# Tuning a minibinder against a Pseudomonas antitoxin-domain protein

The target is a Pseudomonas protein containing an antitoxin Xre/MbcA/ParS-like toxin-binding domain. The site is a mostly helical surface, with nonpolar side chains at its center and charged ones around the rim.

Target sequence: MKSVTSSAEKAVLGKAFIRAGEGLGLDDTALSTVLDKQVSTVLLLRDGHELLQPSTDAWSRALLLVELYQSLLAIIGNEQDARSWLSSKNRGLCGRPRDLITCRVGLEKVVQYLAATRALI

The starting design, a 68-residue minibinder with three helices: SAVEKAVELFEELAAQLNNPKGFRAALAKVAEFLDEELEELDEDDEDAEKLLRMYRFAKRVYAVFSRQ

In silico complex, binder last:
């Protein structure tokens, strides 16, 4: 109807998701919970043998994790502190961000929280 | 045709997935192309929405890979 997503974009998102996860200290099991998929899906994405499909929940979750990485690193400036932030209880989010990102609503809340933190003026 | 060119650049990007230097160069190309096209595009154009989505996508990916 409105937009076309090429196979190239699908492959690039898969790679970006994996790389963002690595920067945030998320292993393949953690990444699978972020996508709400099997670990085998993460392994196939890593190898390029499977592509995330637009208009699916997993696609949205992958984009959100990439955005999370972008926003968090813009605020904190390094991956080590970003990893510590993810694992620490955050009073504004009422939980550990690492736990929140395992479901769609929690992932959206973390991304929104970071976006609000960056853009206060 | 700007959408077709953008797709071409993303395909070049995907071909460089296992080459970090080539990937960064290809990513810069697609981001620069889309930035230039969006400056002159009419907001009512169907292509404008597609190109803006592709641009935002490229910028998010760039942030991830600029840390590598």
């Amino acid at each position: 109807m409105k937009s076309v997503t090429s196979s190239a974009e699908k492959a690039v998102l898969g790679k970006a998701f994996i790389r963002a996860g690595e920067g945030l200290g998320l292993d393949d099991t953690a990444l699978s919970t972020v996508l709400d998929k099997q670990v085998s899906t993460v392994l196939l994405l890593r190898d390029g043998h499977e592509l995330l499909q637009p208009s699916t929940d997993a696609w949205s979750r992958a984009l959100l994790l990439v955005e999370l990485y972008q926003s968090l690193l813009a605020i904190i400036g390094n991956e080590q502190d970003a990893r510590s932030w993810l694992s620490s209880k955050n009073r504004g989010l009422c939980g550990r961000p690492r736990d929140l990102i395992t479901c769609r609503v929690g992932l959206e809340k973390v991304v929104q929280y970071l976006a609000a933190t960056r853009a206060l003026i | 045709s700007a959408v077709e060119k953008a797709v071409e650049l993303f395909e070049e990007l995907a071909a460089q997935l296992n080459n970090p230097k080539g990937f960064r160069a290809a990513l810069a190309k697609v981001a620069e192309f889309l930035d230039e096209e969006l400056e002159e595009l009419d907001e009512d154009d169907e292509d404008a929405e597609k190109l803006l989505r592709m641009y935002r996508f490229a910028k998010r990916v760039y942030a991830v890979f600029s840390r590598q």

All structures and binding outcomes here are computed predictions, not measurements.

At the start, the binder's third helix lays F57, V61, V64 and F65 across a target patch that includes V12, L13 and A16. Binder R53 and R60 form salt bridges with target E9 and E67, while binder A14, L17 and F23 cover the stretch from target A8 to K15. Each variant is built from the best design so far, called the reference, and compared with it.

## 1. A14M, R53Q and F57V

Computed for A14M, R53Q and F57V: much weaker binding. In the reference, binder A14 touches target A8, R53 holds target E9 and the V4 backbone, and F57 rests against target E9, V12, L13 and L63. Losing a salt bridge and a large ring together may be too costly here, but the variant has no reliable pose to confirm it. The starting design stays.

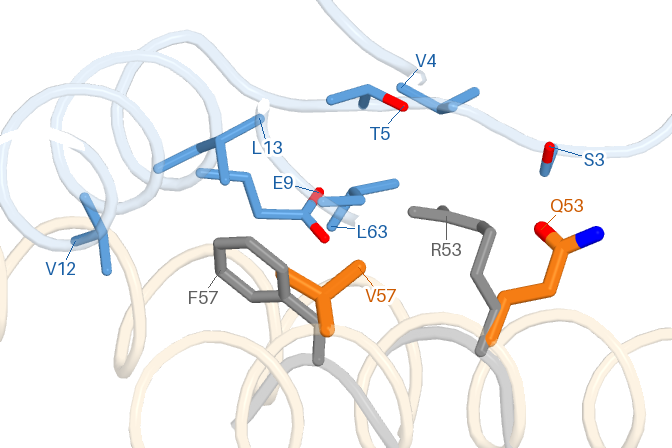
F57V and R53Q laid onto the earlier pose, with old side chains in gray, new ones in orange and target residues, including E9, V12 and L63, in blue. Here and below, any dashes link polar atoms that lie close in one sampled model; the discussion ignores those that don't recur across predictions.

## 2. E46K, V64E and F65M

With E46K, V64E and F65M, the target is predicted to find the binder a far looser partner, so none is kept. Binder V64 and F65 normally cover target residues including A16, R19 and Y69, while binder E46 makes no lasting contact. The variant cannot be placed with confidence. Putting a charge on a nonpolar face is one plausible cause.

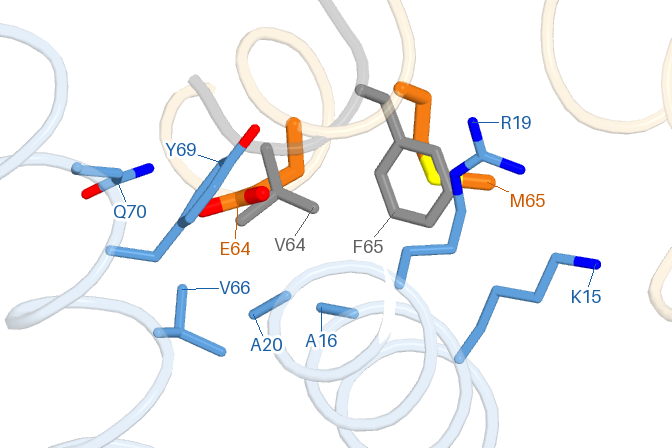
V64E and F65M near target K15, A16, R19 and Y69.

## 3. F10L and F57H

The F10L, F57H variant, modelled with the target, appears to be a weaker binder and is dropped. Binder F10 loses the ring that lay against target E9, and position 57 offers a more polar ring where target V12, L13 and L63 met phenylalanine. Histidine probably suits that greasy patch poorly, though the new pose is uncertain.

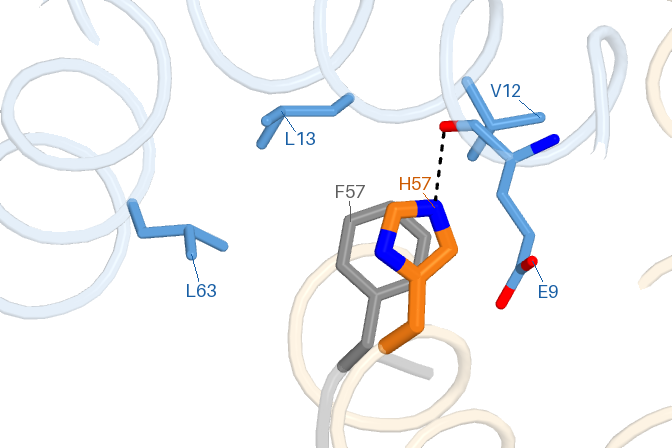
F57H beside target E9, V12, L13 and L63.

## 4. V30T and R60L

Introducing V30T and R60L is expected to raise binding, and both enter the reference. Binder R60 gives up its salt bridge to target E67, and leucine instead nestles against target V66, E67 and Q70. Exposed salt bridges often contribute little because water competes for the charges, so nonpolar contact may be a good trade. Binder position 30 stays off the interface, although an indirect effect is possible.

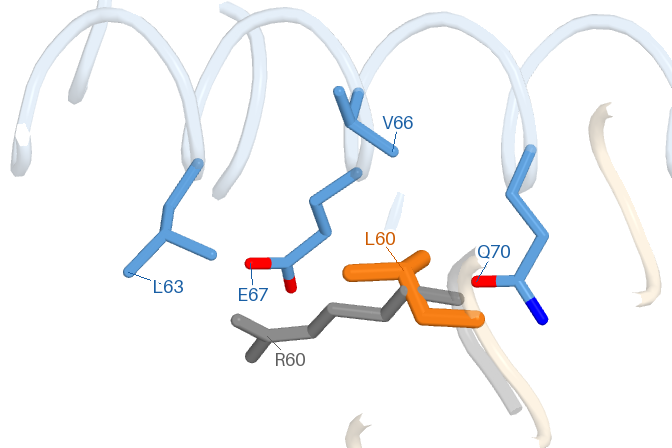
R60L beside target L63, V66, E67 and Q70.

## 5. A26G, K50Q and M54A

For A26G, K50Q and M54A, the computed result is tighter binding. None of these binder positions holds the target steadily in the reference. Now Q50 hydrogen-bonds to the backbone of target V4, and both Q50 and A54 lean on that valine, while G26 makes no lasting contact. The smaller residue at 54 may make room for the target's N-terminal loop. All three carry forward.

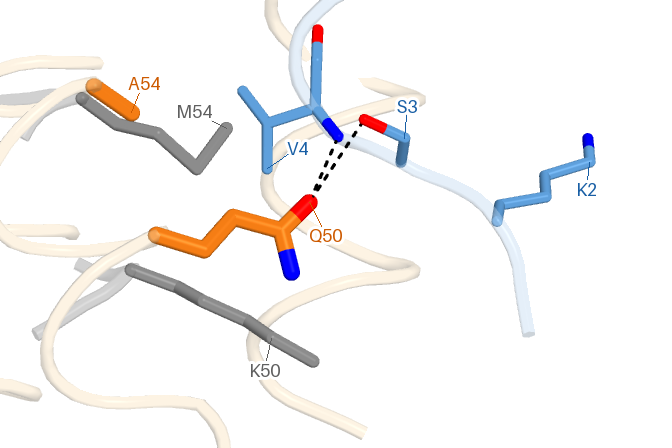
K50Q and M54A near target K2, S3 and V4.

## 6. A14Q and F33Y

Engineering in A14Q and F33Y gives the target a tighter predicted partner, and both stay. Binder A14 reached only target A8, whereas the longer glutamine also reaches A11. That wider coverage is a plausible explanation, though binder Y33, which remains outside the interface, could help through the fold.

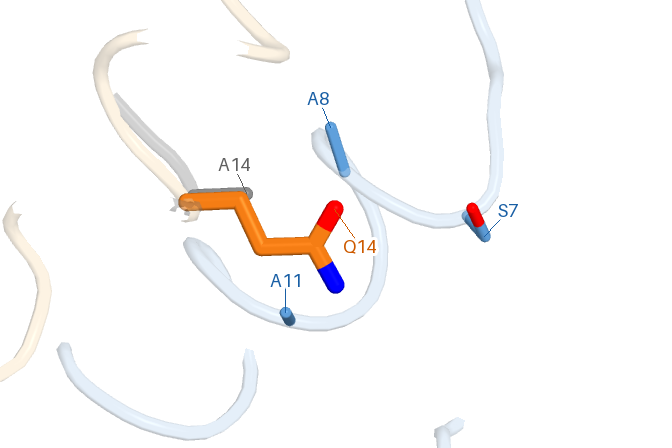
A14Q beside target S7, A8 and A11.

## 7. D44E, R53Q and A63G

Modelled in the complex, the D44E, R53Q, A63G variant looks like a much weaker binder and is set aside. Binder R53, by now hydrogen-bonded to target T5, becomes a glutamine with no stable partner. G63 only grazes target Q70, where alanine sat firmly, and binder A6 lets go of target V4. Binder position 44 has no steady contact either way. The grip seems to loosen at both ends of the site.

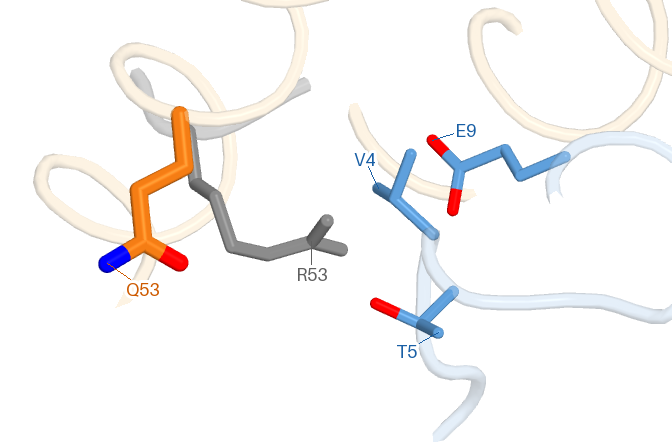
R53Q near target V4, T5 and E9.

## 8. Q14L, L17Y, F23Q and R67Y

Introducing Q14L, L17Y, F23Q and R67Y is predicted to lower binding sharply, so the reference stands. Each original residue touches the target: Q14 at A8 and A11, L17 at K15, F23 at V12 and K15, and R67 at L73. Swapping the nonpolar F23 ring for an amide may hurt, but without a dependable pose the blame cannot be assigned.

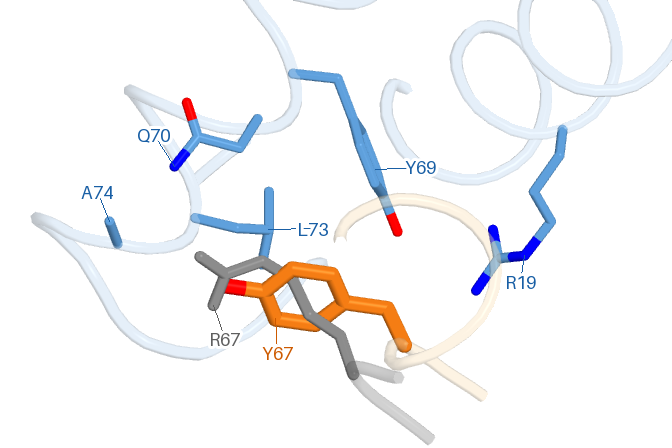
R67Y near target R19, Y69, Q70 and L73.

## 9. L17E, E46P and A63P

Computed for L17E, E46P and A63P: far weaker binding, and the variant is discarded. Binder position 17 loses its hold on target K15, including a backbone hydrogen bond, P63 hardly reaches target Q70, and P46 stays clear of the target. The binder shifts, bringing its F57 to target W59 and pulling its F10 off target V4 and E9. Proline at 63 is a natural suspect because it interrupts a helix's backbone hydrogen bonds.

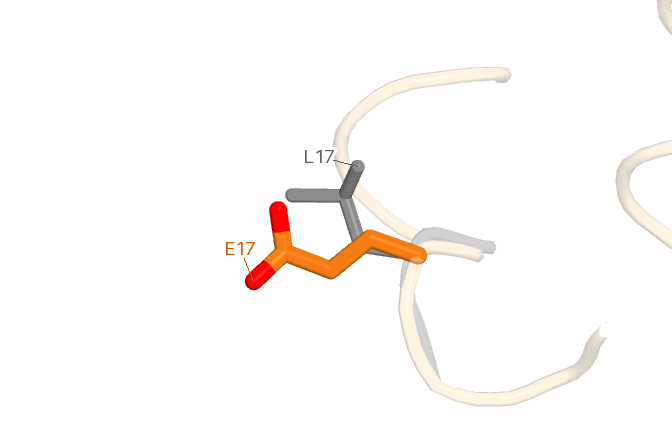
L17E, with the old binder laid onto the new pose and no target residue near enough to draw.

## 10. E46W and R53Y

With E46W and R53Y, the target is expected to find the binder a much looser partner, and neither is kept. Binder Y53 trades arginine's hydrogen bond to target T5 for one to E9 and lies against both, while W46 finds no steady partner. Elsewhere, binder A6 leaves target V4, but new polar links form to target K2 and R19. These contacts do not explain so large a drop.

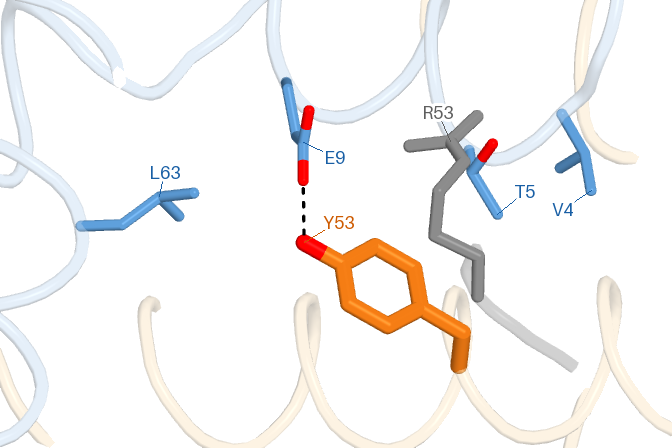
R53Y beside target V4, T5, E9 and L63.

## 11. F10Y, Q14I and V64I

The F10Y, Q14I, V64I variant is a much weaker binder as modelled, leaving the reference unchanged. Binder F10 had met target V4 and E9, Q14 target A8 and A11, and V64 target R19 and Y69. An added hydroxyl, a branch near the backbone or an extra carbon could each crowd a close fit, but no trustworthy pose shows whether any does.

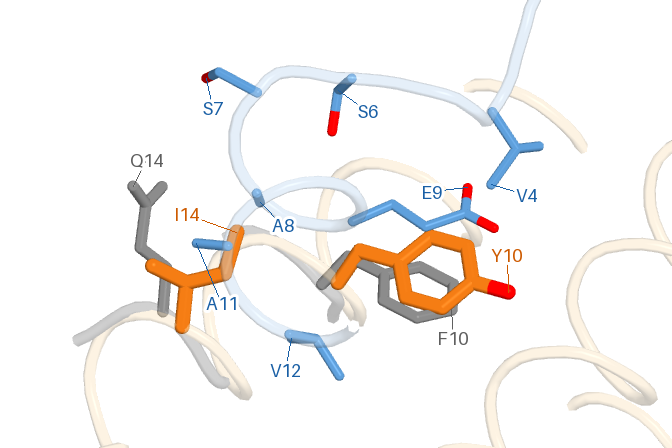
Q14I and F10Y laid onto the earlier pose, near target V4, A8, E9 and A11.

## 12. D44E, R53Q, F57V and A63G

Introducing D44E, R53Q, F57V and A63G is predicted to raise binding, and all four carry forward. Where binder F57 covered target V12, L13 and L63, valine sits against target E9. Binder Q53 now hydrogen-bonds to target T5 and E9 and touches W59, while binder F10 moves from target V4 onto A8 and V12. On the binder, E44 remains uninvolved and G63 just brushes target Q70.

This is variant 7 plus F57V, so valine makes the difference in this background, perhaps by letting the helix settle close enough for glutamine to reach. Yet R53Q and F57V also appeared together in variant 1, which suggests that their value depends on the surrounding sequence.

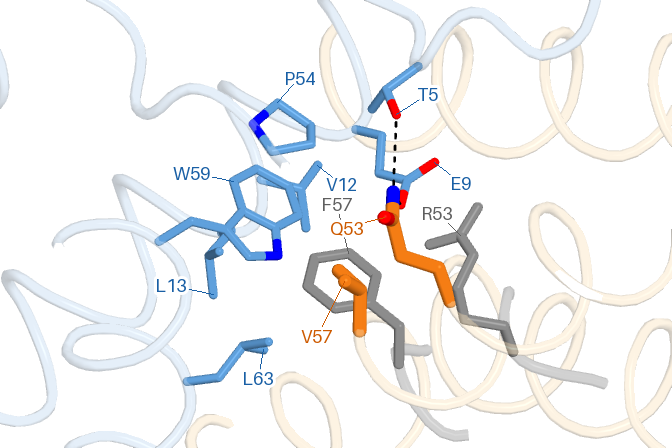
F57V and R53Q near target T5, E9, V12 and W59.

## 13. Q14M, L17E and L41I

The calculation for Q14M, L17E and L41I gives tighter predicted binding, making this the new reference. Binder M14 keeps target A8 and A11 and adds V12, a nonpolar strip that should suit a long, flexible hydrophobic chain. E17 has only a faint touch on target K15, where leucine rested, and I41 has no steady contact. Binder L13 also takes over from F23 at target V12. Methionine is the likeliest contributor, though it is not tested alone.

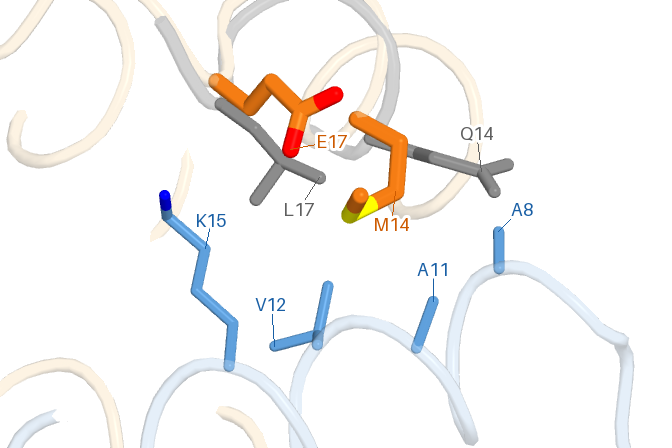
Q14M and L17E beside target A8, A11, V12 and K15.

## 14. M14L, Q53F and L60Y

Building in M14L, Q53F and L60Y leaves the target with a far looser predicted partner, so the reference holds. Binder L14 falls short of target V12, and F53 cannot make glutamine's hydrogen bonds to target T5 and E9. Y60 meets target E67 as leucine did. A new salt bridge from binder E17 to target K15 apparently cannot offset the losses.

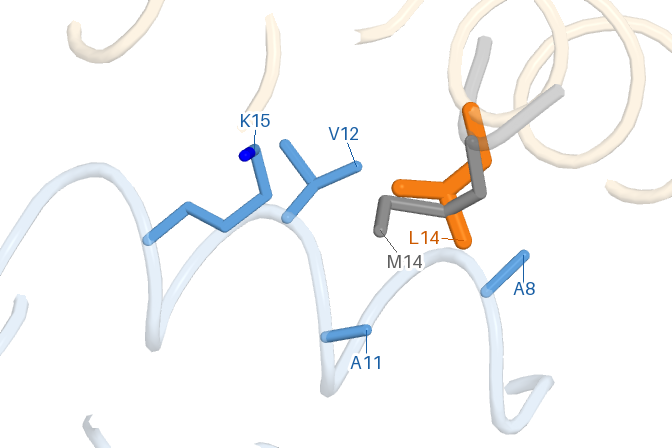
M14L beside target A8, A11, V12 and K15.

## 15. L13A, E46P and V61A

Modelled with the target, the L13A, E46P, V61A variant appears to bind more strongly and becomes the reference. The mutated positions all give up contact: A13 leaves target V12, P46 loses a faint touch on target S3, and A61 only skims target V12 and A16. Their neighbors gain, as binder F23 returns to target V12, M14 reaches target K15, and E17 forms a salt bridge with that lysine. Smaller side chains may let the others seat better.

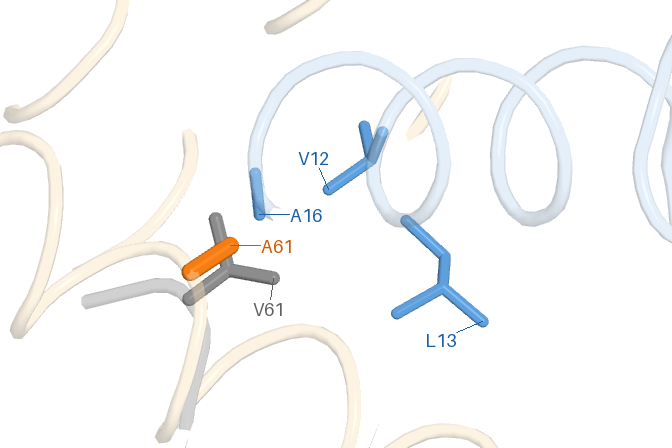
V61A near target V12, L13 and A16.

## 16. F23W, V57F and A61K

Introducing F23W, V57F and A61K is expected to lower binding greatly, and none is retained. In the reference, all three binder positions converge on target V12, with V57 also meeting target E9, L13 and W59. Each mutation adds bulk, and lysine brings a charge to a nonpolar patch. Overcrowding is a reasonable guess, though the variant yields no convincing pose.

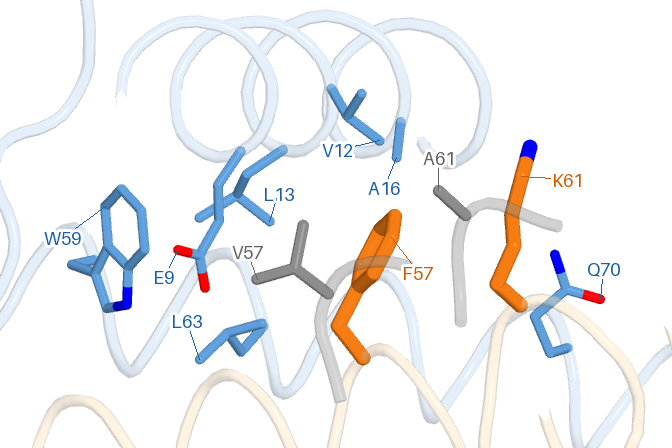
V57F and A61K near target V12, L13, A16 and W59.

## 17. A54G and Q68N

Computed for A54G and Q68N: essentially unaltered binding, so the reference is kept. Binder position 54 only grazes target E9 before and after, and the terminal residue loses a marginal touch on target R19. Neither side chain seems to carry much of the interface at this stage.

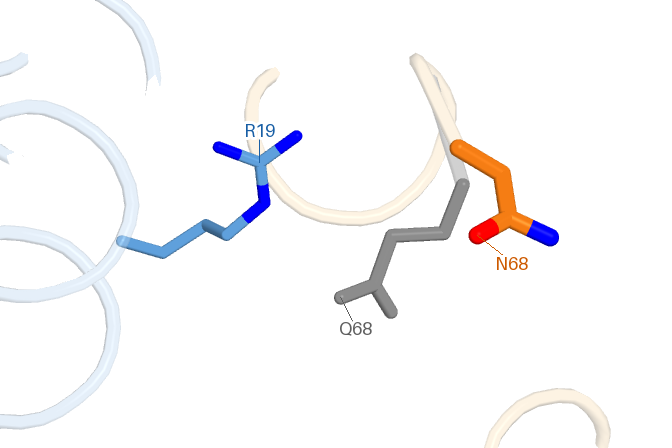
Q68N near target R19.

## What this target wants

The best design is variant 15, with a confidently modelled interface and much stronger predicted binding than the start.

Final sequence: SAVEKAVELFEEAMAQENNPKGFRAGLAKTAEYLDEELEEIDEEDPDAEQLLQAYRVAKLAYGVFSRQ

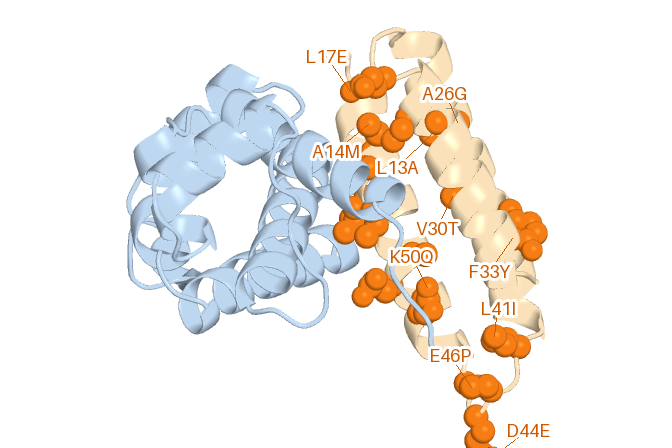
The final complex, with the target in pale blue, the binder in pale orange and side chains that differ from the start as orange spheres.

The predictions favor a fitted hydrophobic surface around target V12, supplied by binder F10, M14, F23, L27 and V57, with small alanines at 13 and 61. Farther along the binder, they favor leucine at 60 against target E67, nonpolar V64 and F65 over target A16 and R19, and the long R67 side chain against target Y69 and L73.

At the rim, they favor well-placed polar groups. Binder Q50 hydrogen-bonds to the target's V4 backbone, and Q53 to target T5 and E9, helped by valine at binder position 57. Binder E17 and R56 form salt bridges with target K15 and E67.

The predictions disfavor designs with aromatic rings at binder position 53, a bulky 57 alongside Q53, charges at 61 or 64, or proline within the third helix. Most of these mutations were tested only in groups, so they are best treated as cautions that depend on the neighboring residues.